# Reading a minibinder interface with beta-ketoacyl-ACP synthase III

The target is beta-ketoacyl-[acyl-carrier-protein] synthase III from Planctomycetota.

Target sequence: MGNLKGVRIAGTGSYVPERIVTNEDLAALGCDSDWIVRRTGILQRRHAEPGQATSDLCYEAALRCLENANVSVDEIDLILVATITPDHPTPSTACHLQRRLGAVAPAMDIGAACAGFMYALVTGAQFVSNGNARNVLVIGADLMSRTVDPEDKKTYPLFGDAAGAALLVPSTQDECQSTECNGSAADSTIQTDGLLAYQLGSEGCGGEMLCIPAGGSRTPITTDGEDSASRYLQMDGRGVFKWAVRVFDESAKDVLRAANVSSDQLSLVVLHQANQRIIDSAVSDLNVPPEKVFVNLDKYGNTSGASIPLALDEAARAGRLKEGDLVLLCGFGAGLAWGTALFRW

Starting binder: MSEETVDEFERIVDRLMDELERAIDEVFDAGNFAQEIMDLLDEADKLLIEIRRLVKQARENGEGEEEIRRLIREFRRTMRELRRAMAR

Computed backbone of the complex, before any changes:
Amino acid sequence: MGNLKGVRIAGTGSYVPERIVTNEDLAALGCDSDWIVRRTGILQRRHAEPGQATSDLCYEAALRCLENANVSVDEIDLILVATITPDHPTPSTACHLQRRLGAVAPAMDIGAACAGFMYALVTGAQFVSNGNARNVLVIGADLMSRTVDPEDKKTYPLFGDAAGAALLVPSTQDECQSTECNGSAADSTIQTDGLLAYQLGSEGCGGEMLCIPAGGSRTPITTDGEDSASRYLQMDGRGVFKWAVRVFDESAKDVLRAANVSSDQLSLVVLHQANQRIIDSAVSDLNVPPEKVFVNLDKYGNTSGASIPLALDEAARAGRLKEGDLVLLCGFGAGLAWGTALFRW
Amino acid sequence: MSEETVDEFERIVDRLMDELERAIDEVFDAGNFAQEIMDLLDEADKLLIEIRRLVKQARENGEGEEEIRRLIREFRRTMRELRRAMAR
């Protein structure tokens, strides 16, 4: 898709609800705990309390991100929240967050499902790269536990609730990218920290593979008490699995090629935490050692738009990311949609 | 090996992925979580990952046809054993 210059991640933050739901807690669904672990890699997930909504999780992640970056609320220039579980259909969850933070920045939601954080990240990077914003707060957050049928053993165990955040800022090395740093403008390789290359994509023809049919203008929720499966997430698991593996492989290779980076130079890969089998297959295709793939799916399940920023924050706090490291990020989900980006940390 | 042969392997891999996913659904729907069945599913998963890896390498270097065919036969044998175990 393209290259952006002069944008880096200055800080990360995340939040997961305190309530842990184990595979054993789900025994009433009739799904074997060993089956869940062997087929998904998930041991537990986090569920928000009934009084919590998406903006509440965003708030906690945002505070931690700003503290990590040492940036105050009044310095934020733009707030982007990627979510499919907004507090309300309107106003945006990002506006709820803006009020609660006491920020004065414009705020908007981004809709690209599990790829949403990547879409929001690249969108925010455009503002920074073009000089239209200096501090852009990007959040991915979903309460997926509220989108799946608590009676459905095929989907309910797979998902959890979380929020993750990253702060985008101008790269400090932009001032050294000039001909002065390299001595020759025409043939010089411009060295930048931060975002090196990215790709966004969508395949709208696959929209039925992963969908919540009711609750939008196409199929409004009615007031009667009829329990309709259409209010819950519907998933073609086979179709989604094959698609996700292909999309990661193709987009990762495209992004690495655009940045002139080989896969053996990667320090870390952070892939959407949907299912361990998807992660194993996709990474095998890229021929990256398993130790360079970050996984926290076992603790949180699939947290949709939160999965990439939650994993990125955990990896950073665990010392898996050092200055100069190459980090590949890939999110994918309903649309169908994906986003892949390469950062120098 | 020829590009036509690699194209054939890619089509076979696609069919094997469908077969494995269908089998996983069938085991889940039947509720038969016997260790033998789960071990066979795990083995089939591992074989398929390796087959996919080798086919991608063959796209790049044209080598490995014999090993790819050997692993495909092993995958098919594993799936036959799985179906037999499910029938018991």
């Amino acid at each position: 898709m393209g290259n952006l210059k002069g944008v880096r991640i200055a800080g990360t933050g995340s939040y997961v609800p305190e309530r842990i739901v184990t595979n054993e807690d789900l025994a009433a669904l009739g799904c074997d705990s060993d089956w869940i672990v062997r087929r998904t890699g998930i041991l537990q997930r986090r569920h928000a309390e009934p009084g919590q909504a998406t903006s509440d999780l965003c708030y906690e992640a945002a505070l931690r991100c700003l503290e990590n970056a040492n940036v105050s609320v009044d310095e934020i220039d733009l707030i982007l929240v990627a979510t499919i579980t907004p507090d309300h259909p309107t106003p945006s969850t990002a506006c709820h967050l803006q009020r609660r933070l006491g920020a004065v920045a414009p705020a908007m939601d981004i809709g690209a499902a599990c790829a949403g954080f990547m879409y929001a990240l690249v969108t925010g990077a455009q503002f920074v790269s073009n000089g239209n914003a200096r501090n852009v707060l990007v959040i991915g957050a979903d309460l997926m536990s509220r989108t799946v049928d608590p009676e459905d053993k095929k989907t309910y165990p797979l998902f959890g609730d979380a929020a993750g955040a990253a702060l985008l800022v101008p790269s400090t090395q932009d001032e050294c990218q000039s001909t002065e740093c390299n001595g020759s403008a025409a043939d010089s390789t411009i060295q930048t920290d931060g975002l090196l290359a990215y790709q966004l994509g969508s395949e709208g023809c696959g929209g039925e593979m992963l969908c919540i049919p009711a609750g939008g203008s196409r199929t409004p929720i009615t007031t009667d008490g009829e329990d309709s499966a259409s209010r819950y997430l519907q998933m073609d698991g086979r179709g989604v699995f094959k698609w996700a593996v292909r999309v990661f492989d193709e987009s990762a290779k495209d992004v690495l090629r655009a940045a002139n980076v080989s896969s053996d130079q990667l320090s870390l890969v952070v892939l959407h935490q949907a299912n361990q089998r998807i992660i194993d297959s996709a990474v095998s295709d890229l021929n990256v050692p398993p130790e360079k793939v970050f996984v926290n799916l076992d603790k949180y399940g699939n947290t949709s738009g939160a999965s990439i920023p939650l994993a990125l924050d955990e990896a950073a706090r665990a010392g898996r990311l050092k200055e100069g490291d190459l980090v590949l990020l890939c999110g994918f989900g309903a649309g169908l949609a994906w986003g892949t980006a390469l950062f120098r940390w | 090996m020829s590009e036509e042969t690699v194209d054939e392997f890619e089509r076979i891999v696609d069919r094997l992925m469908d077969e494995l996913e269908r089998a996983i659904d069938e085991v889940f729907d039947a509720g038969n979580f016997a260790q033998e069945i789960m071990d066979l599913l795990d083995e089939a998963d591992k074989l398929l990952i390796e087959i996919r890896r080798l086919v991608k390498q063959a796209r790049e270097n044209g080598e490995g046809e014999e090993e790819i065919r050997r692993l495909i036969r092993e995958f098919r044998r594993t799936m036959r054993e799985l179906r037999r175990a499910m029938a018991r």

Every structure and every effect on binding described here is a computational prediction, not a measurement.

## Charged contacts along the binder's helices

The first variant, D39S+R53Q, underperforms the starting design, our initial reference, in silico. On the binder's second helix, D39 forms a salt bridge with target R38, which the short, neutral serine only grazes. Binder position 53 has little contact with the target as either arginine or glutamine, so the lost charge pair is the likelier cause.

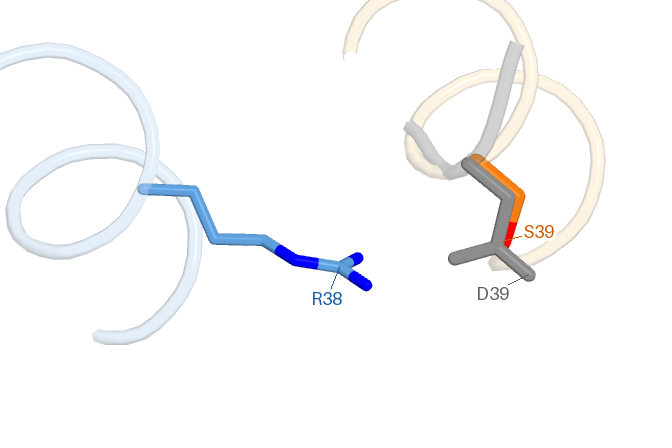
D39S beside target R38, with the old side chain in gray, the new one in orange and the target in blue. Only one of the repeated predictions is pictured each time, with dashes for its possible hydrogen bonds; only those that persist from model to model count as bonds in the text.

M17E+E21D underperforms the reference by a wide margin in silico. On the binder's first helix, M17 rests against target F241 and K242, while binder E21 lies along target R238 and F241 and pairs with target R277. The variant cannot be placed reliably on the target, so its contacts are unknown. Plausibly, a charge at 17 suits the aromatic ring poorly, or aspartate, one carbon shorter than glutamate, lacks the reach needed at 21.

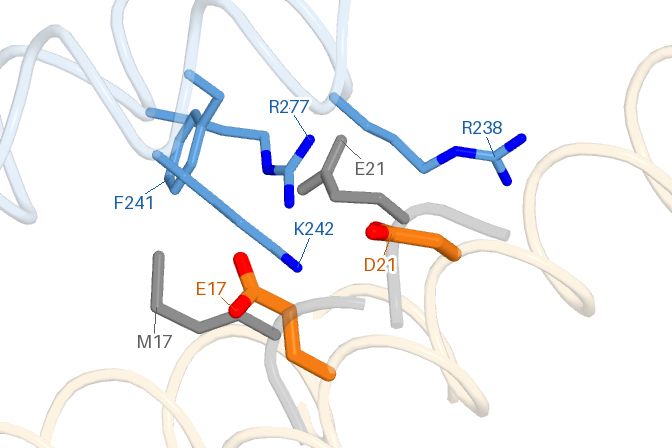
M17E+E21D with target R238, F241, K242 and R277.

## Around target W35 and R238

With L20M+I24L, the design performs on a par with the reference in silico. Both swaps lie on the first helix and keep their hydrophobic character. Binder L24 leans on target W35 as isoleucine does, and M20 stays peripheral, skimming target R39 as well as R277. The tryptophan contact appears to tolerate a change in side-chain branching.

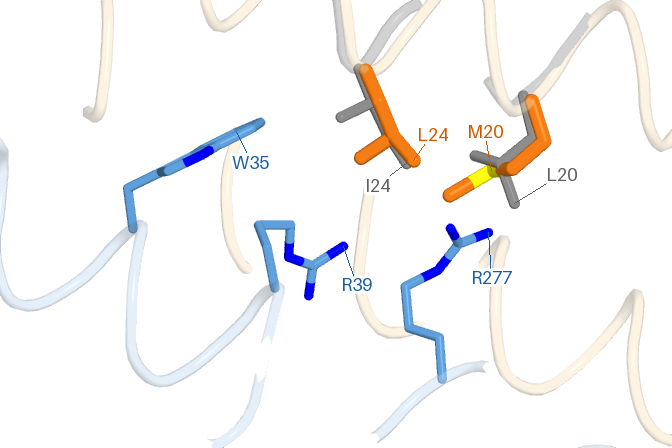
L20M+I24L with target W35, R39 and R277.

F28Q+Q35N outperforms the reference in silico, and both swaps are carried forward. Near the end of the first helix, binder F28 touches target C31, W35, K153 and K154; glutamine keeps only W35 and K154. Binder position 35 brushes target D34 and R38 before and after. A flexible, polar amide may suit the lysine-lined edge better than a phenyl ring, but the contacts do not clearly explain the gain, and neither swap is tested alone.

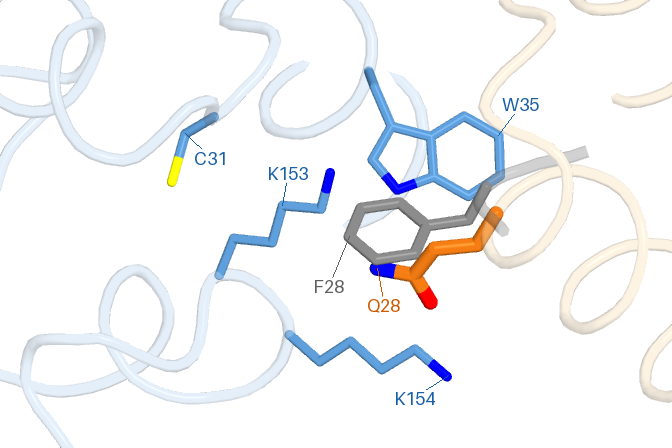
F28Q with target C31, W35, K153 and K154.

R22Q+F33Y roughly matches the new reference in silico and is not kept. Binder R22 sits close to the like-charged target R238, and glutamine removes that pairing while making only slight contact. In the loop between the binder's helices, Y33 lies against target D32 and W35 just as F33 does. Unless the effects cancel, neither the repulsion nor the added hydroxyl seems to matter much.

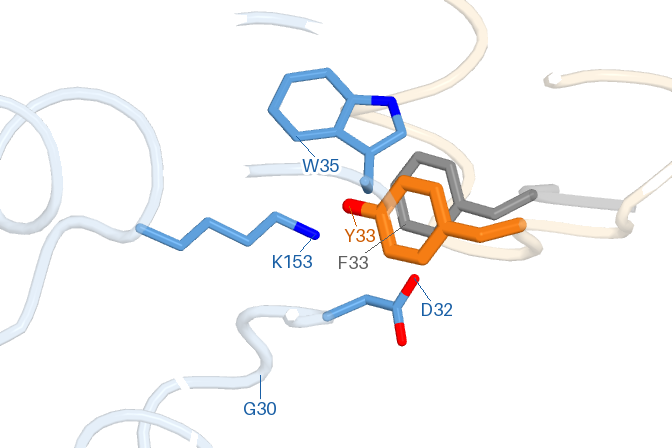
F33Y with target G30, D32, W35 and K153.

R22V+F33Y also comes out level in silico, leaving the reference unchanged. Valine settles against target R238, tyrosine again preserves the loop's contacts, and binder D25 gains a salt bridge to target K154. An interface can look richer in a model without any improvement in predicted binding.

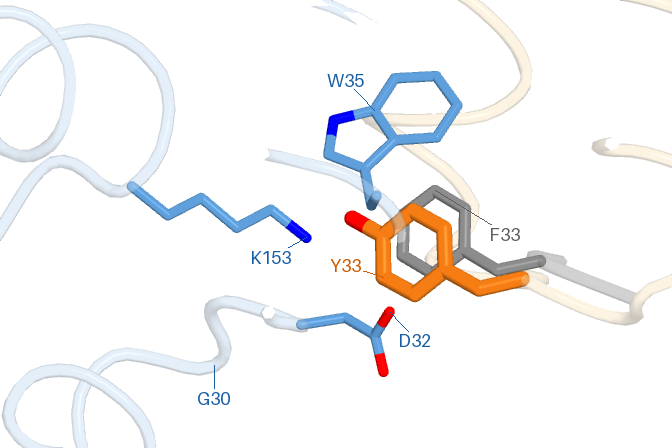
F33Y in this variant, shown with target G30, D32, W35 and K153.

In silico, E21V+F33N severely underperforms the reference. No trustworthy bound arrangement emerges. Valine cannot reproduce the salt bridge from binder E21 to target R277, and asparagine lacks the ring that binder F33 lays against target D32 and W35. Either loss could be responsible, though a further large drop involving position 21 suggests that the glutamate matters.

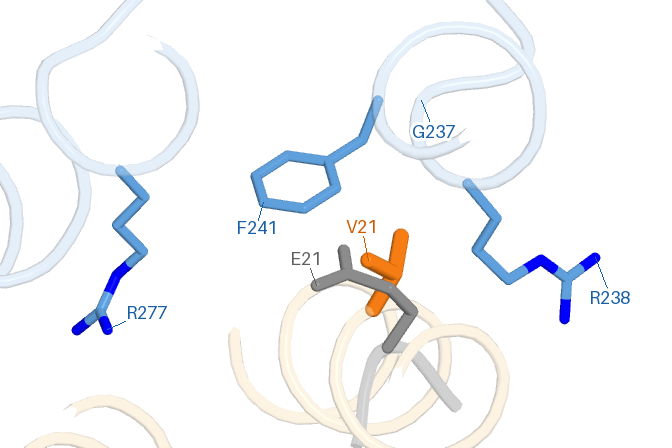
E21V with target G237, R238, F241 and R277.

D14A+M38R underperforms heavily in silico. Binder D14 forms salt bridges with target K242 and R246 in the reference, whereas alanine makes no lasting contact. On the second helix, binder M38 nestles among target D34, W35 and R38. Arginine there pairs with target D32 and D34, but leaves W35 and brings its charge close to target R38. The new salt bridges apparently cannot offset the combined costs.

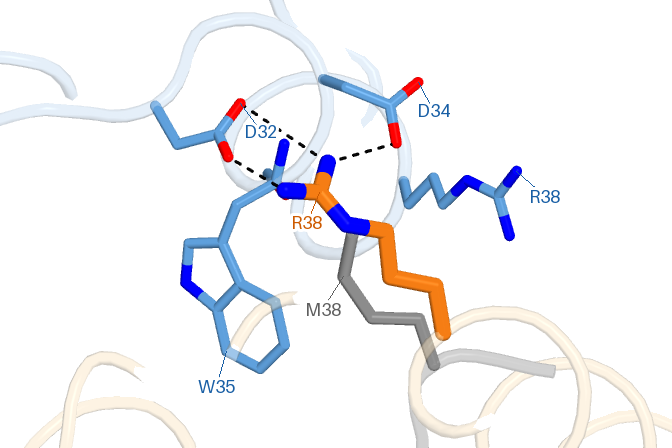
Binder swap M38R with target D32, D34, W35 and R38.

## Target K154 and the acidic patch at D249 and D285

L20N+D25E outperforms the reference in silico and takes its place, adding to F28Q+Q35N. Binder D25 pairs with target R238, while the longer glutamate reaches target K154 as well. Binder position 20 still only skims target R277. Elsewhere, binder M38 gains a backbone hydrogen bond with target R38, and binder K56 a salt bridge with target D285. The extra reach at 25 is an appealing explanation, but D25 also reaches that lysine in R22V+F33Y without benefit, so N20 or the wider adjustments may contribute.

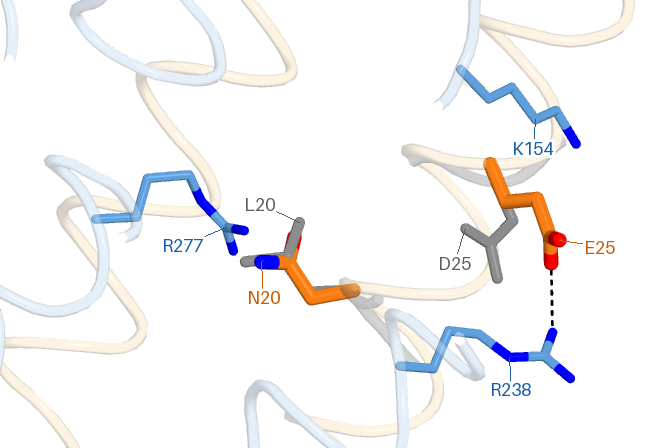
L20N+D25E with target K154, R238 and R277.

Against this reference, E25D+K56A underperforms in silico. Back as aspartate, binder position 25 holds target R238 but lets go of K154. On the second helix, alanine gives up the salt bridges from binder K56 to target D249 and D285. Both swaps remove complementary charge pairs, so the cost cannot be assigned to the reversal alone.

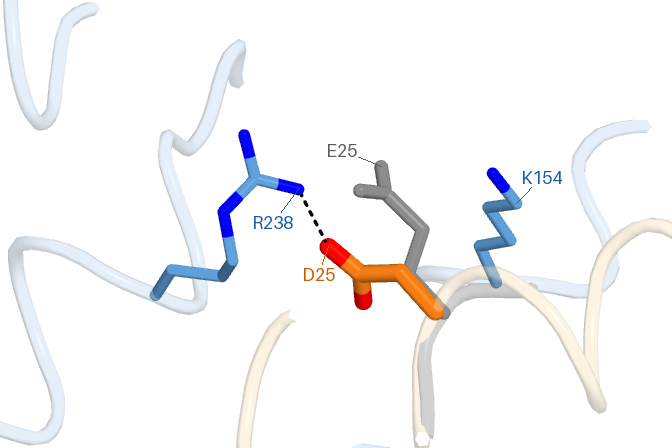
E25D with target K154 and R238.

M38E+R53M greatly underperforms the reference in silico. Binder E38 still touches target W35 and R38 and gains a salt bridge to target R39, but the contact with target D34 and the backbone hydrogen bond disappear. Binder M17 also loses touch with target V245, while position 53 stays marginal. Both charges at binder position 38 have now accompanied large drops, suggesting that a neutral, flexible chain suits this mix of acidic, basic and aromatic neighbors.

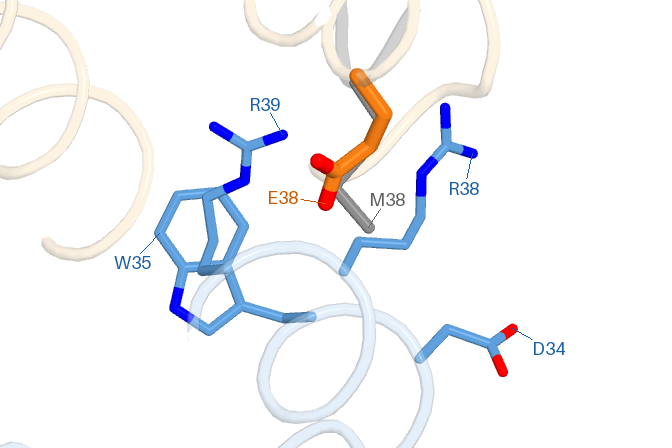
Binder swap M38E with target D34, W35, R38 and R39.

The variant Q28R+K56Y underperforms sharply in silico. Binder R28 keeps the contacts with target W35 and K154 but puts a positive charge beside that lysine, which no longer pairs with binder E25. Binder Y56 rests against target K253 and D285 without the former salt bridges, and binder M38 leaves target D34. New hydrogen bonds from binder R52 to target S284 and the backbone of S281 seem insufficient to repay the poorer charge matching.

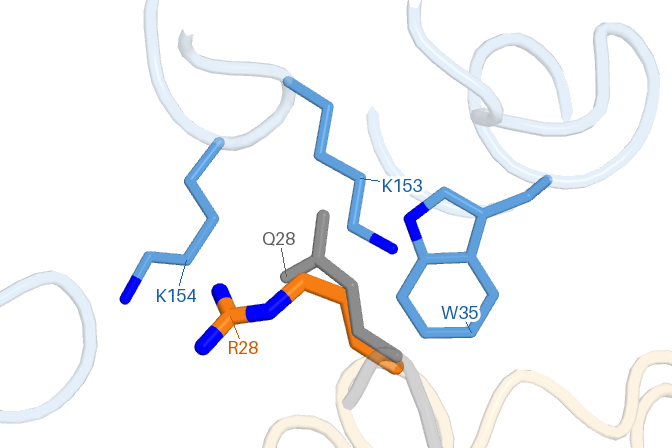
Q28R with target W35, K153 and K154.

## The binder's loop and the acids on its flanking helices

N20Q+F33H underperforms the reference in silico. Binder Q20 only grazes target R39 and R277. Histidine keeps the loop against target D32 and W35 and adds a hydrogen bond to D32. However, binder E25 loses target K154, and binder M38 trades target D34 for R39. The smaller, more polar ring may seat the binder differently, but the local contacts alone do not explain the decline.

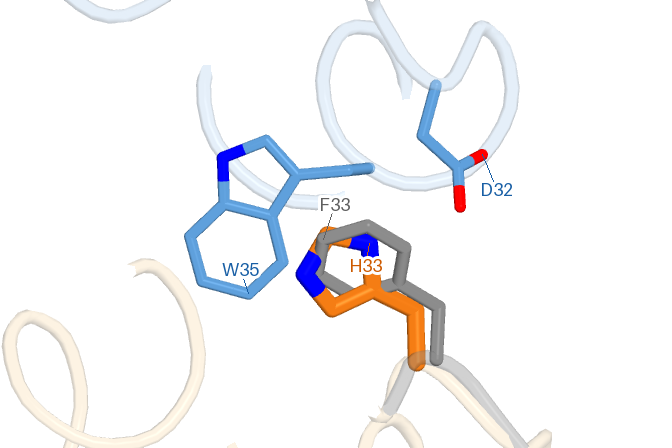
F33H with target D32 and W35.

With Q28F+D42P, the design underperforms drastically in silico, and the model finds no dependable placement for it. Phenylalanine at 28 is compatible with a defined interface in the starting design, so suspicion falls mainly on proline. It removes the acid that pairs with target R38 and R39 and, lacking a backbone amide hydrogen, probably disrupts the binder's second helix.

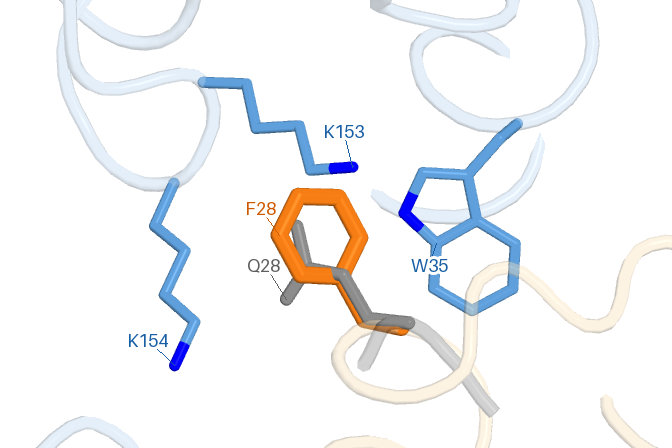
Q28F with target W35, K153 and K154.

E21T+K56Y underperforms the reference by a large margin in silico. Threonine keeps contact with target R238 but loses F241 and the salt bridge to R277. Tyrosine leans on target K253 in place of the charge pairs with D249 and D285. The losses spread: binder E25 no longer pairs with target K154, binder M38 leaves target D34, and binder D45 fits less closely against target R277. Both swaps are plausible contributors, since each position features in other large drops.

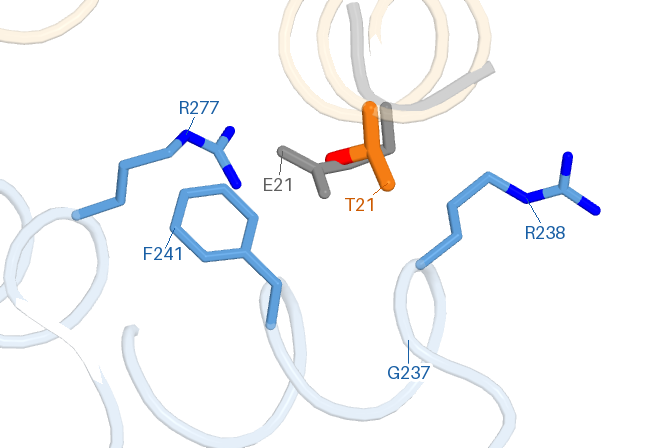
E21T with target G237, R238, F241 and R277.

## The whole interface

The best design carries L20N+D25E+F28Q+Q35N. It outperforms the starting design in silico, and its interface is predicted with confidence.

Final binder: MSEETVDEFERIVDRLMDENERAIEEVQDAGNFANEIMDLLDEADKLLIEIRRLVKQARENGEGEEEIRRLIREFRRTMRELRRAMAR

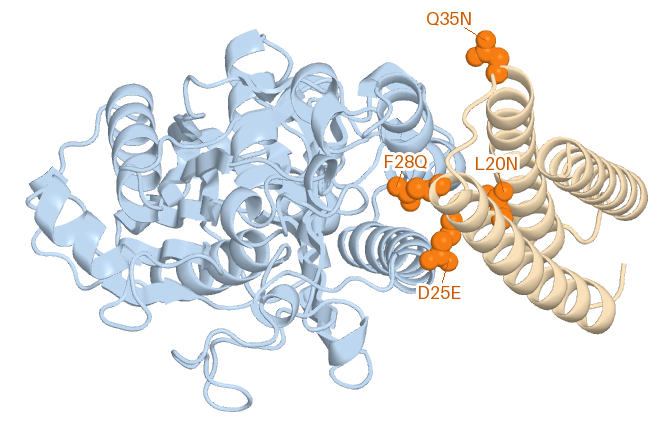
The final complex, with the target in pale blue, the binder in pale orange and the side chains of L20N+D25E+F28Q+Q35N as orange spheres.

The predictions favor hydrophobic cover for the target's aromatic residues. Binder I24, V27, F33, M38 and L41 gather around target W35, while binder M17 covers target F241 and V245. Leucine appears acceptable at 24 and tyrosine at 33. At the margins, the favored design has neutral amides at binder positions 20, 28 and 35.

Around these patches, the predictions favor complementary charges with enough reach. On the first helix, binder D14 and D18 meet target K242, E21 meets target R277, E25 spans target K154 and R238, and D29 also meets target K154. On the second, binder D39, D42 and D45 face target R38, R39 and R277. The polarity then reverses, with binder R52 and K56 facing the target's acidic patch at D249 and D285.

Because the swaps come in pairs, rules for single positions remain inferences. With that caution, the predictions favor keeping glutamate at binder position 21, methionine at 17 and 38, acids at 14, 39 and 42, and lysine at 56. They argue against a charge at 17 or 38, a positive charge at 28, a smaller polar side chain at 33, and proline within the second helix.